# A nanobody against an XRE-family transcriptional regulator: a study in substitutions

An arginine on a helix is the most distinctive feature of this site: long, positively charged, and flanked by small and greasy neighbors. It belongs to a DNA-binding transcriptional regulator of the XRE family from an unclassified Prevotella, shown here perhaps as a single domain. The binder is a nanobody of 124 residues. The structures and the changes in binding described below were all computed, none measured, and whether any of these designs really binds is unknown.

Target sequence: MTDRDETRRRIGLRIAEIRAARKISQTQLAGLTGIKQGNISRIELGRYSVGLDTLETIARALGCTVDFVEAGE

Starting nanobody: QVQLQESGGGLVQAGGSLRLSCAASGRTSGIRWIGWFRQAPGKEREFVATVFVDDGKLVYADFVKGRFTLSRDNAKNMVYLQMNSLKPEDTAVYYCGALAPRDSSSPSGFPYYWGQGTQVTVSS

Computed backbone of the complex, before any changes:
Amino acid sequence: MTDRDETRRRIGLRIAEIRAARKISQTQLAGLTGIKQGNISRIELGRYSVGLDTLETIARALGCTVDFVEAGE
Amino acid sequence: QVQLQESGGGLVQAGGSLRLSCAASGRTSGIRWIGWFRQAPGKEREFVATVFVDDGKLVYADFVKGRFTLSRDNAKNMVYLQMNSLKPEDTAVYYCGALAPRDSSSPSGFPYYWGQGTQVTVSS
Repeated sequence: MTDRDETRRRIGLRIAEIRAARKISQTQLAGLTGIKQGNISRIELGRYSVGLDTLETIARALGCTVDFVEAGE
Repeated sequence: QVQLQESGGGLVQAGGSLRLSCAASGRTSGIRWIGWFRQAPGKEREFVATVFVDDGKLVYADFVKGRFTLSRDNAKNMVYLQMNSLKPEDTAVYYCGALAPRDSSSPSGFPYYWGQGTQVTVSS
């Protein structure tokens, strides 16, 4: 498993966790973002790499921002 | 907390129009987006339209096809859904929904707030 694969899976899992905490279904998130529900599922499973604009669109729908976390925190 | 109250539903003939209103009250300054969803009997609640508060971006479901227009009055914390060219398949309970913080001491939780819904019935 490459570092890129691990990051994709970690971020996808994080999206799923936040969506569930907000009690938003994948179908509802699809509506809010304009992303097909099947692609939401693939993103959450780490099976699809998204660009920054798509990631920002998801973050906005979930009430989040995208940023860098410094190493060692 | 945020409270949402819908109004403006009713019975209308196909081809007609209705304007739904949603009043937001409580801790409204933290709302990230606010909009409309609908639920027909036996179906899941589906997205209709929303506005993102930070830049005013409007997003509509594909089935809207220009028939509905969302607008927001920031000063009054009101969101409106103008529905034109109504069809019988638009018959549903329409809910105002919003994403906002639950409280200032719970930074990880942005709960989903819903109103109680307003019935829209479109007769053929």

Residues are numbered sequentially along each chain, not by an antibody scheme. The arginine is the target's Arg60. In the starting model, the nanobody's Asp54 and Asp55, both in CDR2, formed salt bridges with it, and Phe52 packed against it and Ala61. Trp33 in CDR1 packed on the target's Leu32 and Ala61 and hydrogen-bonded to the backbone of Ala61. Phe47 and Thr50 also met Leu32, while Leu99, Phe110 and Tyr112 in CDR3 reached Leu62, Arg22 and Ile24. In each round, substitutions were made in the best design so far, called the parent sequence.

## 1. F52Y

The first round replaced the nanobody's Phe52, in CDR2, with tyrosine. The substitution was predicted to bind much more tightly, and it became the new parent sequence. Phe52 had packed on the target's Arg60 and Ala61. Tyr52 kept both contacts and added a side-chain hydrogen bond to the backbone of Leu32. The likely benefit was a polar group gained without giving up the aromatic ring.

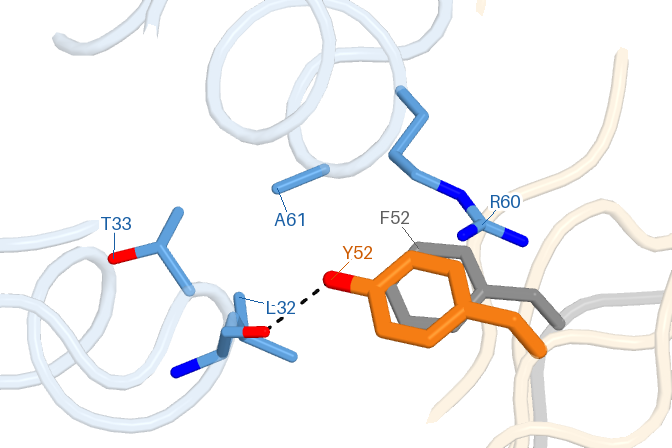
F52Y beside the target's Leu32, Thr33, Arg60 and Ala61, with the old side chain in gray, the new one in orange and the target's residues in blue. Here and below, any dashes link polar atoms that lie close in one sampled model; the text counts only contacts that most of the models share.

## 2. D55Y

Next, Asp55 in CDR2 became tyrosine. This was expected to hurt badly, so the parent sequence stayed as it was. Asp55 had formed a salt bridge with the target's Arg60. The model of the variant was too uncertain for Tyr55's contacts to be read, but tyrosine carries no negative charge to offer an arginine, which probably explains much of the loss.

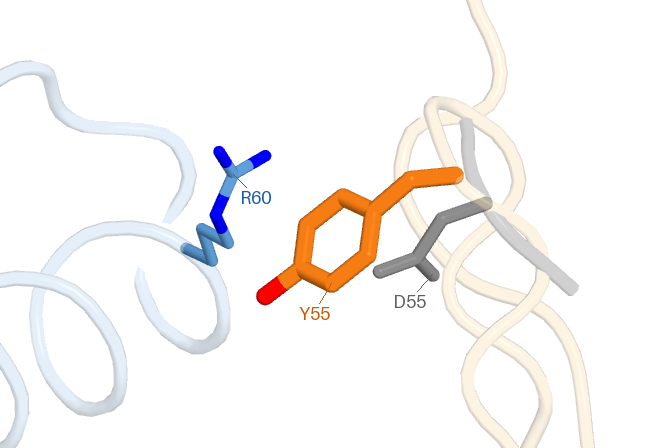
D55Y beside the target's Arg60.

## 3. R32W and Y112R

Two substitutions came together: R32W in CDR1 and Y112R in CDR3. The pair was predicted to bind more tightly than the parent sequence and replaced it. Arg32 had made no steady contact; Trp32 packed on the target's Gly63 and hydrogen-bonded to the backbone of Arg60. Tyr112 had packed on Ile24, whereas Arg112 hydrogen-bonded to the backbone of Lys23. Elsewhere, Tyr52 moved its hydrogen bond from the backbone of Leu32 to that of Ala61, and Thr50 lost its packing on Leu32. The new contacts of Trp32 may have helped, but the two changes were not separated.

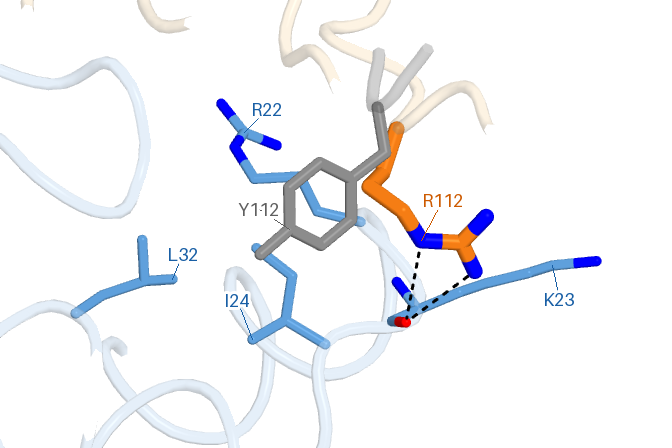
Y112R beside the target's Arg22, Lys23, Ile24 and Leu32.

## 4. D54Y and L99F

This round joined D54Y in CDR2 to L99F in CDR3. Together they were predicted to bind much more weakly, and the parent sequence was kept. Asp54 had held a salt bridge with the target's Arg60, and Leu99 had packed on Arg22 and Leu62. Neither new residue could be placed reliably in the model. Loss of a negative charge facing Arg60 is a reasonable suspect, though the pair leaves the blame shared.

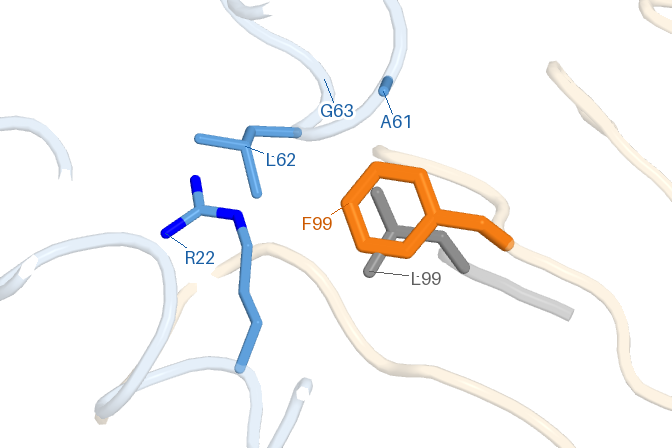
L99F beside the target's Arg22, Ala61, Leu62 and Gly63.

## 5. D55Y and L99M

D55Y returned, now accompanied by L99M. The combination was expected to hurt severely, and the parent sequence stood. In place of Asp55's salt bridge with Arg60, Tyr55 made only a glancing contact with the target's Thr57. Met99 packed on Gly63 rather than on Arg22 and Leu62. Trp32 gained packing on Arg60 and Thr65 but lost its hydrogen bond to the Arg60 backbone, Tyr52 lost its own to Ala61, and Thr50 regained Leu32. As before, the missing charge partner for Arg60 seems the simplest explanation.

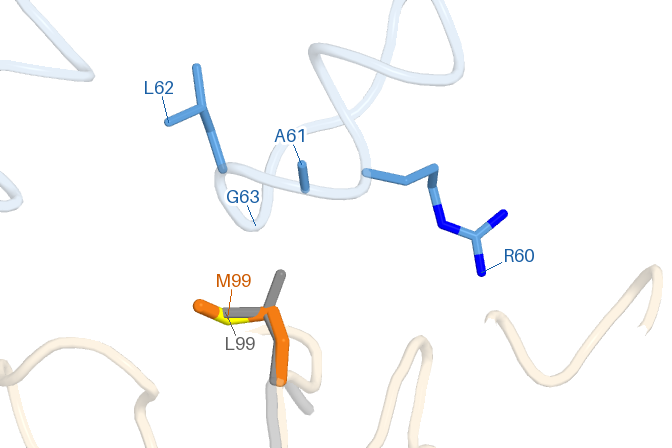
L99M beside the target's Arg60, Ala61, Leu62 and Gly63, with the old binder laid onto the new pose.

## 6. W33F and Y52T

Here Trp33 in CDR1 became phenylalanine and Tyr52 in CDR2 became threonine. Binding was predicted to be far weaker, and neither substitution was carried forward. Trp33 had packed on the target's Leu32 and Ala61 and hydrogen-bonded to the Ala61 backbone; Tyr52 had packed on Arg60 and Ala61 and bonded to that same backbone. The replacements had no dependable modelled position. Phenylalanine cannot hydrogen-bond through its side chain and threonine has no ring, so both changes plausibly contributed.

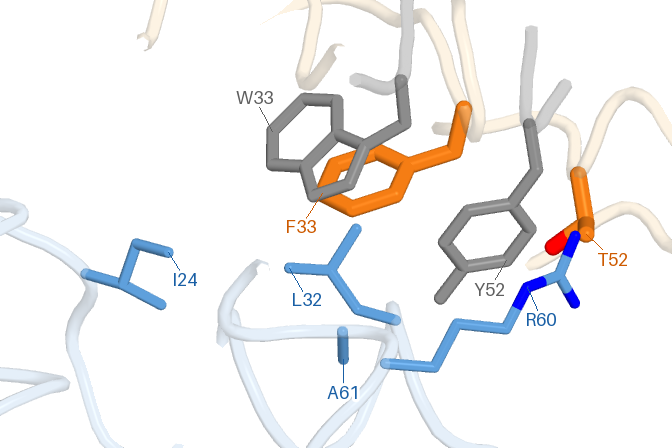
W33F and Y52T beside the target's Ile24, Leu32, Arg60 and Ala61.

## 7. Y52I, S108D and R112L

Three substitutions were combined: Y52I in CDR2, with S108D and R112L in CDR3. The triple variant was predicted to bind more weakly, leaving the parent sequence unchanged. Ile52 still packed on the target's Arg60 but lost Ala61 and the hydrogen bond to its backbone. Asp108, replacing a serine without steady contacts, grazed Ala21. Leu112 gave up Arg112's hydrogen bond to the Lys23 backbone for light contact with Arg22, Lys23 and Ile24. Isoleucine's lack of a polar group may have mattered, but this round could not isolate it.

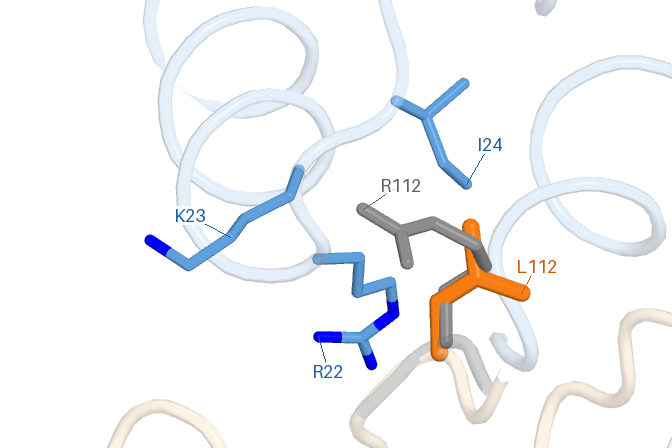
R112L beside the target's Arg22, Lys23 and Ile24.

## 8. P107Q and R112L

R112L was tried again, this time with P107Q, also in CDR3. The pair was expected to help, and it became the parent sequence. Neither Pro107 nor Gln107 made steady contact with the target. Leu112 again touched Arg22, Lys23 and Ile24 lightly, without the hydrogen bond Arg112 had made to the Lys23 backbone. Removing a positive charge near two basic residues may have eased repulsion, but the contacts alone do not account for the gain.

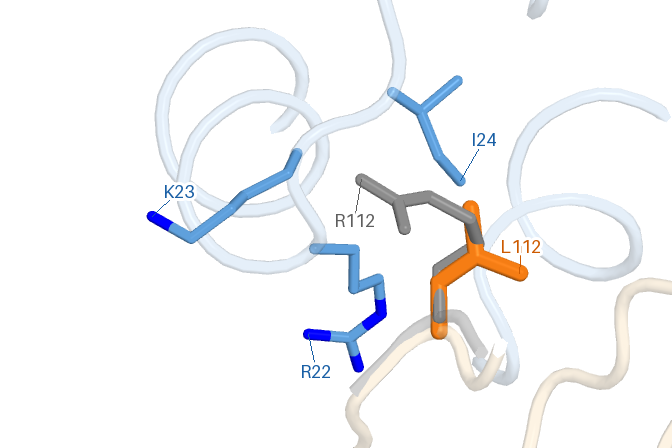
R112L, in the variant that also carries P107Q, beside the target's Arg22, Lys23 and Ile24.

## 9. D54E and L99G

In this round Asp54 became glutamate, and Leu99 became glycine. The double variant was predicted to bind much more weakly and was set aside. Asp54 had paired with the target's Arg60, and Leu99 had packed on Arg22 and Leu62. The new contacts could not be read with any confidence. Glutamate keeps the negative charge, whereas glycine removes the greasy side chain altogether, so the loss at position 99 is a plausible cause, though not a proven one.

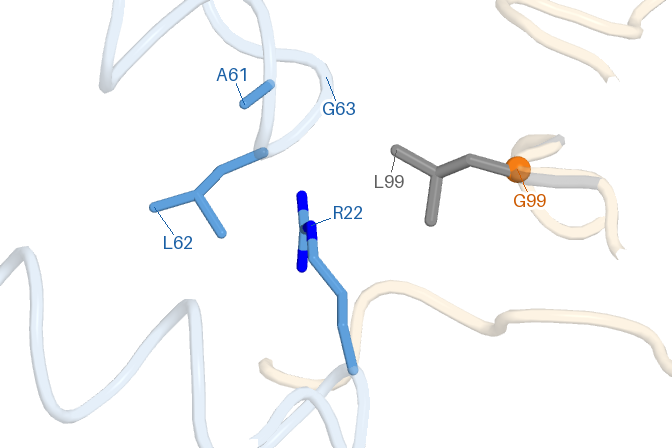
L99G beside the target's Arg22, Ala61, Leu62 and Gly63, with the variant laid onto the earlier design's pose.

## 10. W32Q, Y52F and L112P

The substitutions were W32Q in CDR1, Y52F in CDR2 and L112P in CDR3. As a set they were expected to hurt greatly, and the parent sequence remained. Gln32 kept packing on the target's Gly63 but lost Trp32's packing on Arg60 and hydrogen bond to its backbone. Phe52 packed on Arg60 and Ala61 without Tyr52's hydrogen bond to the Ala61 backbone. Pro112 packed on Arg22. The two lost hydrogen bonds probably weighed more than the packing gained.

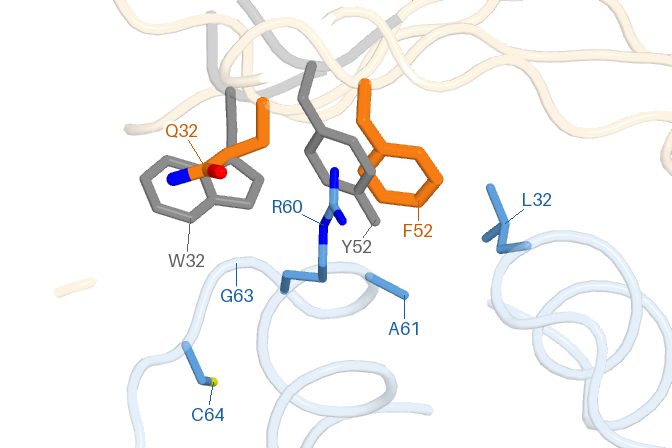
W32Q and Y52F beside the target's Leu32, Arg60, Ala61, Gly63 and Cys64.

## 11. P101G, F110H and P111D

Three CDR3 residues changed at once: P101G, F110H and P111D. The variant was predicted to bind more tightly and became the parent sequence. Positions 101 and 111 made no steady contact with the target before or after. Phe110 had packed on Arg22 and Gly63; His110 kept Gly63, added a side-chain hydrogen bond to its backbone, and let go of Arg22. That new polar contact may have contributed, but the three changes cannot be told apart.

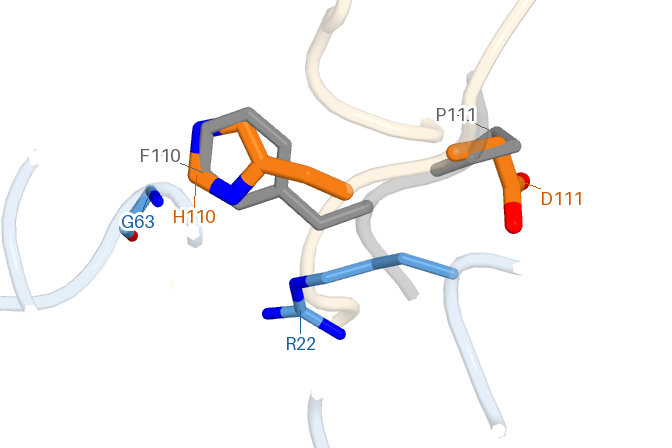
F110H and P111D beside the target's Arg22 and Gly63.

## 12. T50A and L99I

T50A in CDR2 was paired with L99I in CDR3. The result was a prediction of weaker binding, and the parent sequence was retained. Ala50 only brushed the target's Leu32, where Thr50 had packed, while Ile99 still packed on Arg22 and Leu62. Trp32 gained Thr65 and Trp33 gained Ala61. Tyr52's hydrogen bond shifted from the Ala61 backbone to that of Leu32, and Lys57 no longer sat near the like-charged Arg60. Alanine's smaller size may have cost contact with Leu32, though L99I could share the blame.

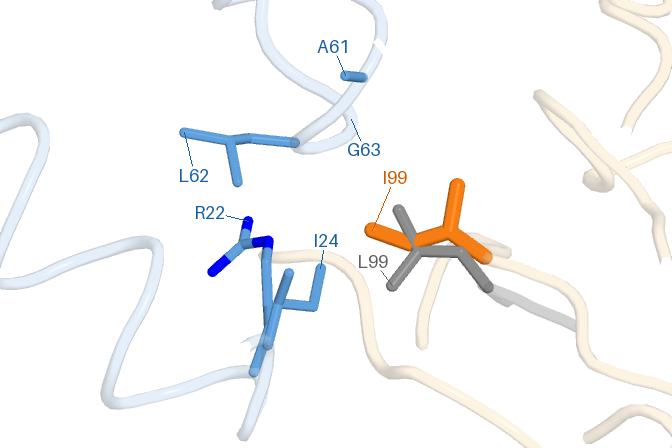
L99I beside the target's Arg22, Ile24, Ala61, Leu62 and Gly63.

## 13. Y52R and K57R

Both substitutions in this round, Y52R and K57R, lay in CDR2. They were predicted to weaken binding greatly, so the parent sequence held. Arg52 still packed on the target's Arg60, but placed like charge beside it and lost Tyr52's hydrogen bond to the Ala61 backbone. Lys57 had been near Arg60; Arg57 made no steady contact. Trp33 gained packing on Ala61, yet Asp55 lost its salt bridge with Arg60. Repulsion between Arg52 and Arg60 is the likeliest reason.

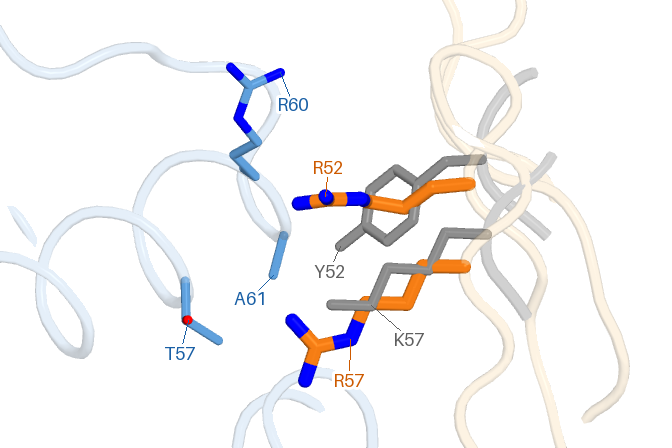
Y52R and K57R beside the target's Thr57, Arg60 and Ala61.

## 14. H110K

A single substitution, H110K, was made in CDR3. Predicted binding was essentially unchanged, and the parent sequence kept its histidine. Like His110, Lys110 packed on the target's Gly63 and hydrogen-bonded to its backbone. Its own backbone also formed a hydrogen bond to Arg22. Retaining the Gly63 contacts probably explains the near tie.

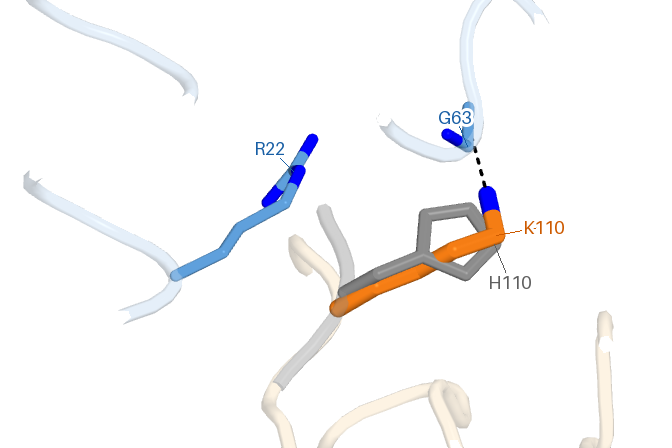
H110K beside the target's Arg22 and Gly63.

## 15. L99F

L99F was now tested alone. It was expected to hurt, and the parent sequence was not replaced. Phe99 packed on the target's Arg22 and Leu62, as Leu99 had, and also on Ile24. Meanwhile, Glu44 in the nanobody's framework lost its hydrogen bond to Ser25. More packing did not mean better predicted binding; the bulkier ring may simply have suited this spot less well.

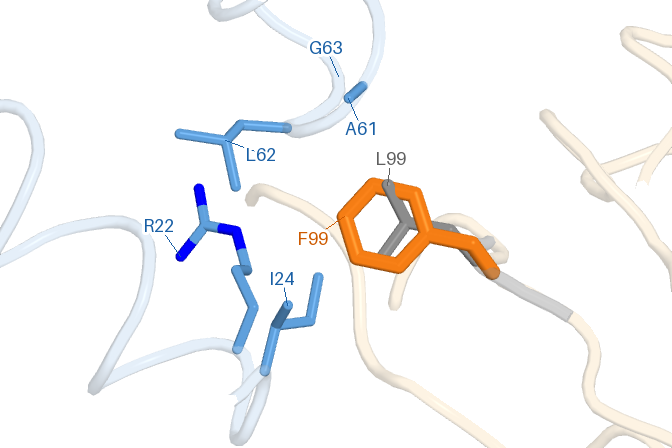
L99F beside the target's Arg22, Ile24, Ala61, Leu62 and Gly63.

## 16. Y52D, L99Y and H110Q

This round combined Y52D in CDR2 with L99Y and H110Q in CDR3. Predicted binding fell sharply, and none of the three was kept. The parent's Tyr52 had packed on the target's Arg60 and bonded to the Ala61 backbone, Leu99 had packed on Arg22 and Leu62, and His110 had held Gly63. The model gave no trustworthy placement for the replacements. Aspartate could attract Arg60 but has no aromatic ring to pack on it, which may be part of the reason.

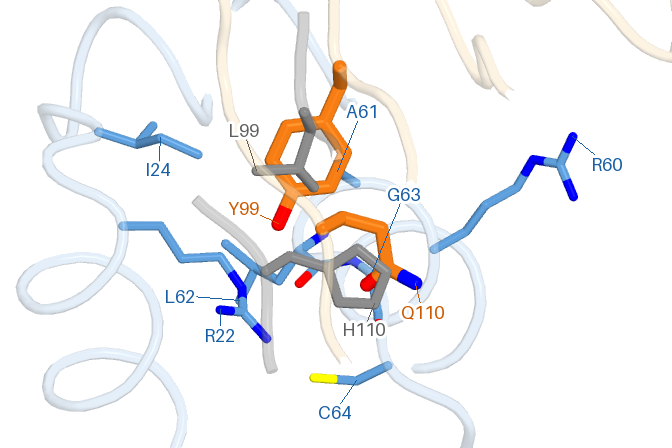
L99Y and H110Q beside the target's Arg22, Ile24, Arg60, Ala61, Leu62, Gly63 and Cys64.

## 17. Y52Q, D54Y and V59W

All three substitutions, Y52Q, D54Y and V59W, fell in CDR2. The set was predicted to bind much more weakly, and the parent sequence was preserved. Gln52 merely grazed the target's Arg60 and lost the hydrogen bond to the Ala61 backbone. Tyr54 packed on Arg60 but could not replace Asp54's salt bridge. Trp59 touched Leu32 and Thr33 lightly, little more than Val59 had done with Gly31 and Leu32, and Trp33 gained Ala61. Losing a charge partner for Arg60 probably mattered most.

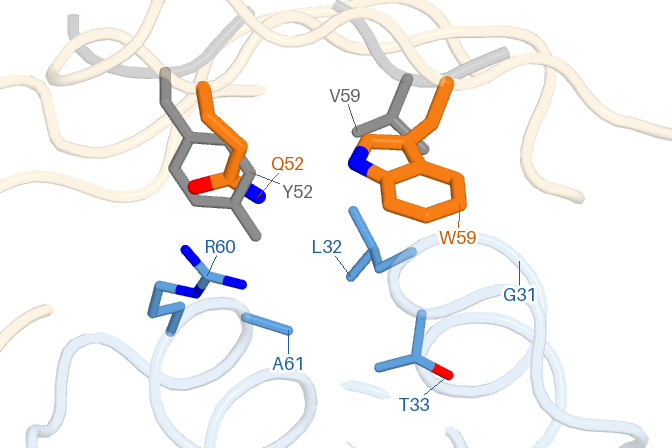
Y52Q and V59W beside the target's Gly31, Leu32, Thr33, Arg60 and Ala61.

## 18. T50Y and L99I

T50Y in CDR2 was joined by a second trial of L99I. The pair was expected to hurt, and the parent sequence was left in place. Tyr50 kept Thr50's packing on the target's Leu32 and added a side-chain hydrogen bond to its backbone. Ile99, however, lost Leu62 and made only light contact with Arg22, Ile24, Ala61 and Gly63. His110's backbone gained a hydrogen bond to Arg22, while Phe37 lost its packing on Gln28. Weaker packing at position 99 may have outweighed the gain at 50.

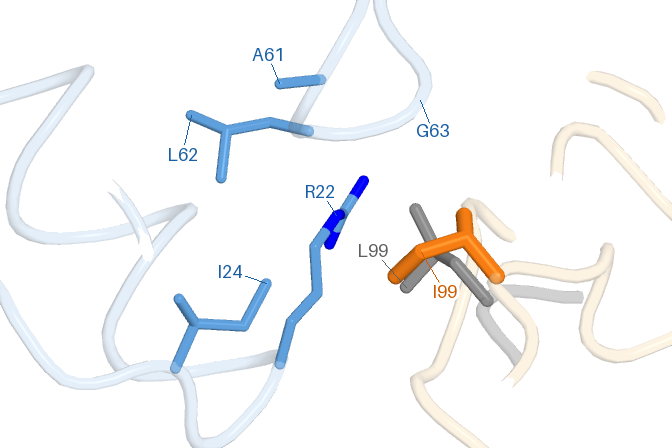
L99I, in the variant that also carries T50Y, beside the target's Arg22, Ile24, Ala61, Leu62 and Gly63.

## The best design

The parent sequence that emerged from round 11 remained the best overall, and was predicted to bind much more tightly than the starting nanobody. It carries R32W, F52Y, P101G, P107Q, F110H, P111D and Y112L.

Final nanobody: QVQLQESGGGLVQAGGSLRLSCAASGRTSGIWWIGWFRQAPGKEREFVATVYVDDGKLVYADFVKGRFTLSRDNAKNMVYLQMNSLKPEDTAVYYCGALAGRDSSSQSGHDLYWGQGTQVTVSS

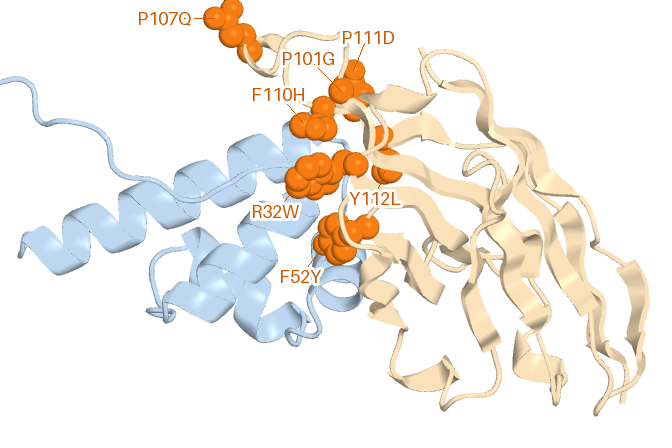
The whole final complex, with the target in pale blue, the binder in pale orange, and the side chains that differ from the start as orange spheres.

## What this target wants from a binder

The predictions favor a binder built around the target's Arg60. Positions 54 and 55 call for aspartate: tyrosine was predicted to do much worse at both, most clearly at 55, where it was tested alone. Glutamate at 54 was tried only alongside L99G, so its own effect is unsettled.

Position 52 favors tyrosine, whose ring packs on Arg60 while its side chain bonds to a nearby backbone. Its advantage over phenylalanine was shown directly at the start. Threonine, isoleucine, glutamine, aspartate and arginine all appeared in losing combinations, and a positive charge there looks especially unwise.

Tryptophan is favored at 32 and 33, where it combines packing with a hydrogen bond to the backbone of Arg60 or Ala61, though neither position was tested alone. Leucine is the best supported choice at 99, against Arg22 and Leu62: phenylalanine alone was predicted to be worse, and no variant containing another residue there was an improvement. At 50, threonine was kept, but both alternatives came with L99I, so the preference is tentative.

At 110, histidine and lysine look interchangeable, since both pack on Gly63 and bond to its backbone. Leucine at 112 belongs to the best design, but its separate value is unknown, as is that of the changes at 101, 107 and 111, which touch nothing steadily. Above all, the predictions advise against giving up the acids that face Arg60, placing positive charge beside it, or assuming that a larger side chain with more contacts will bind better.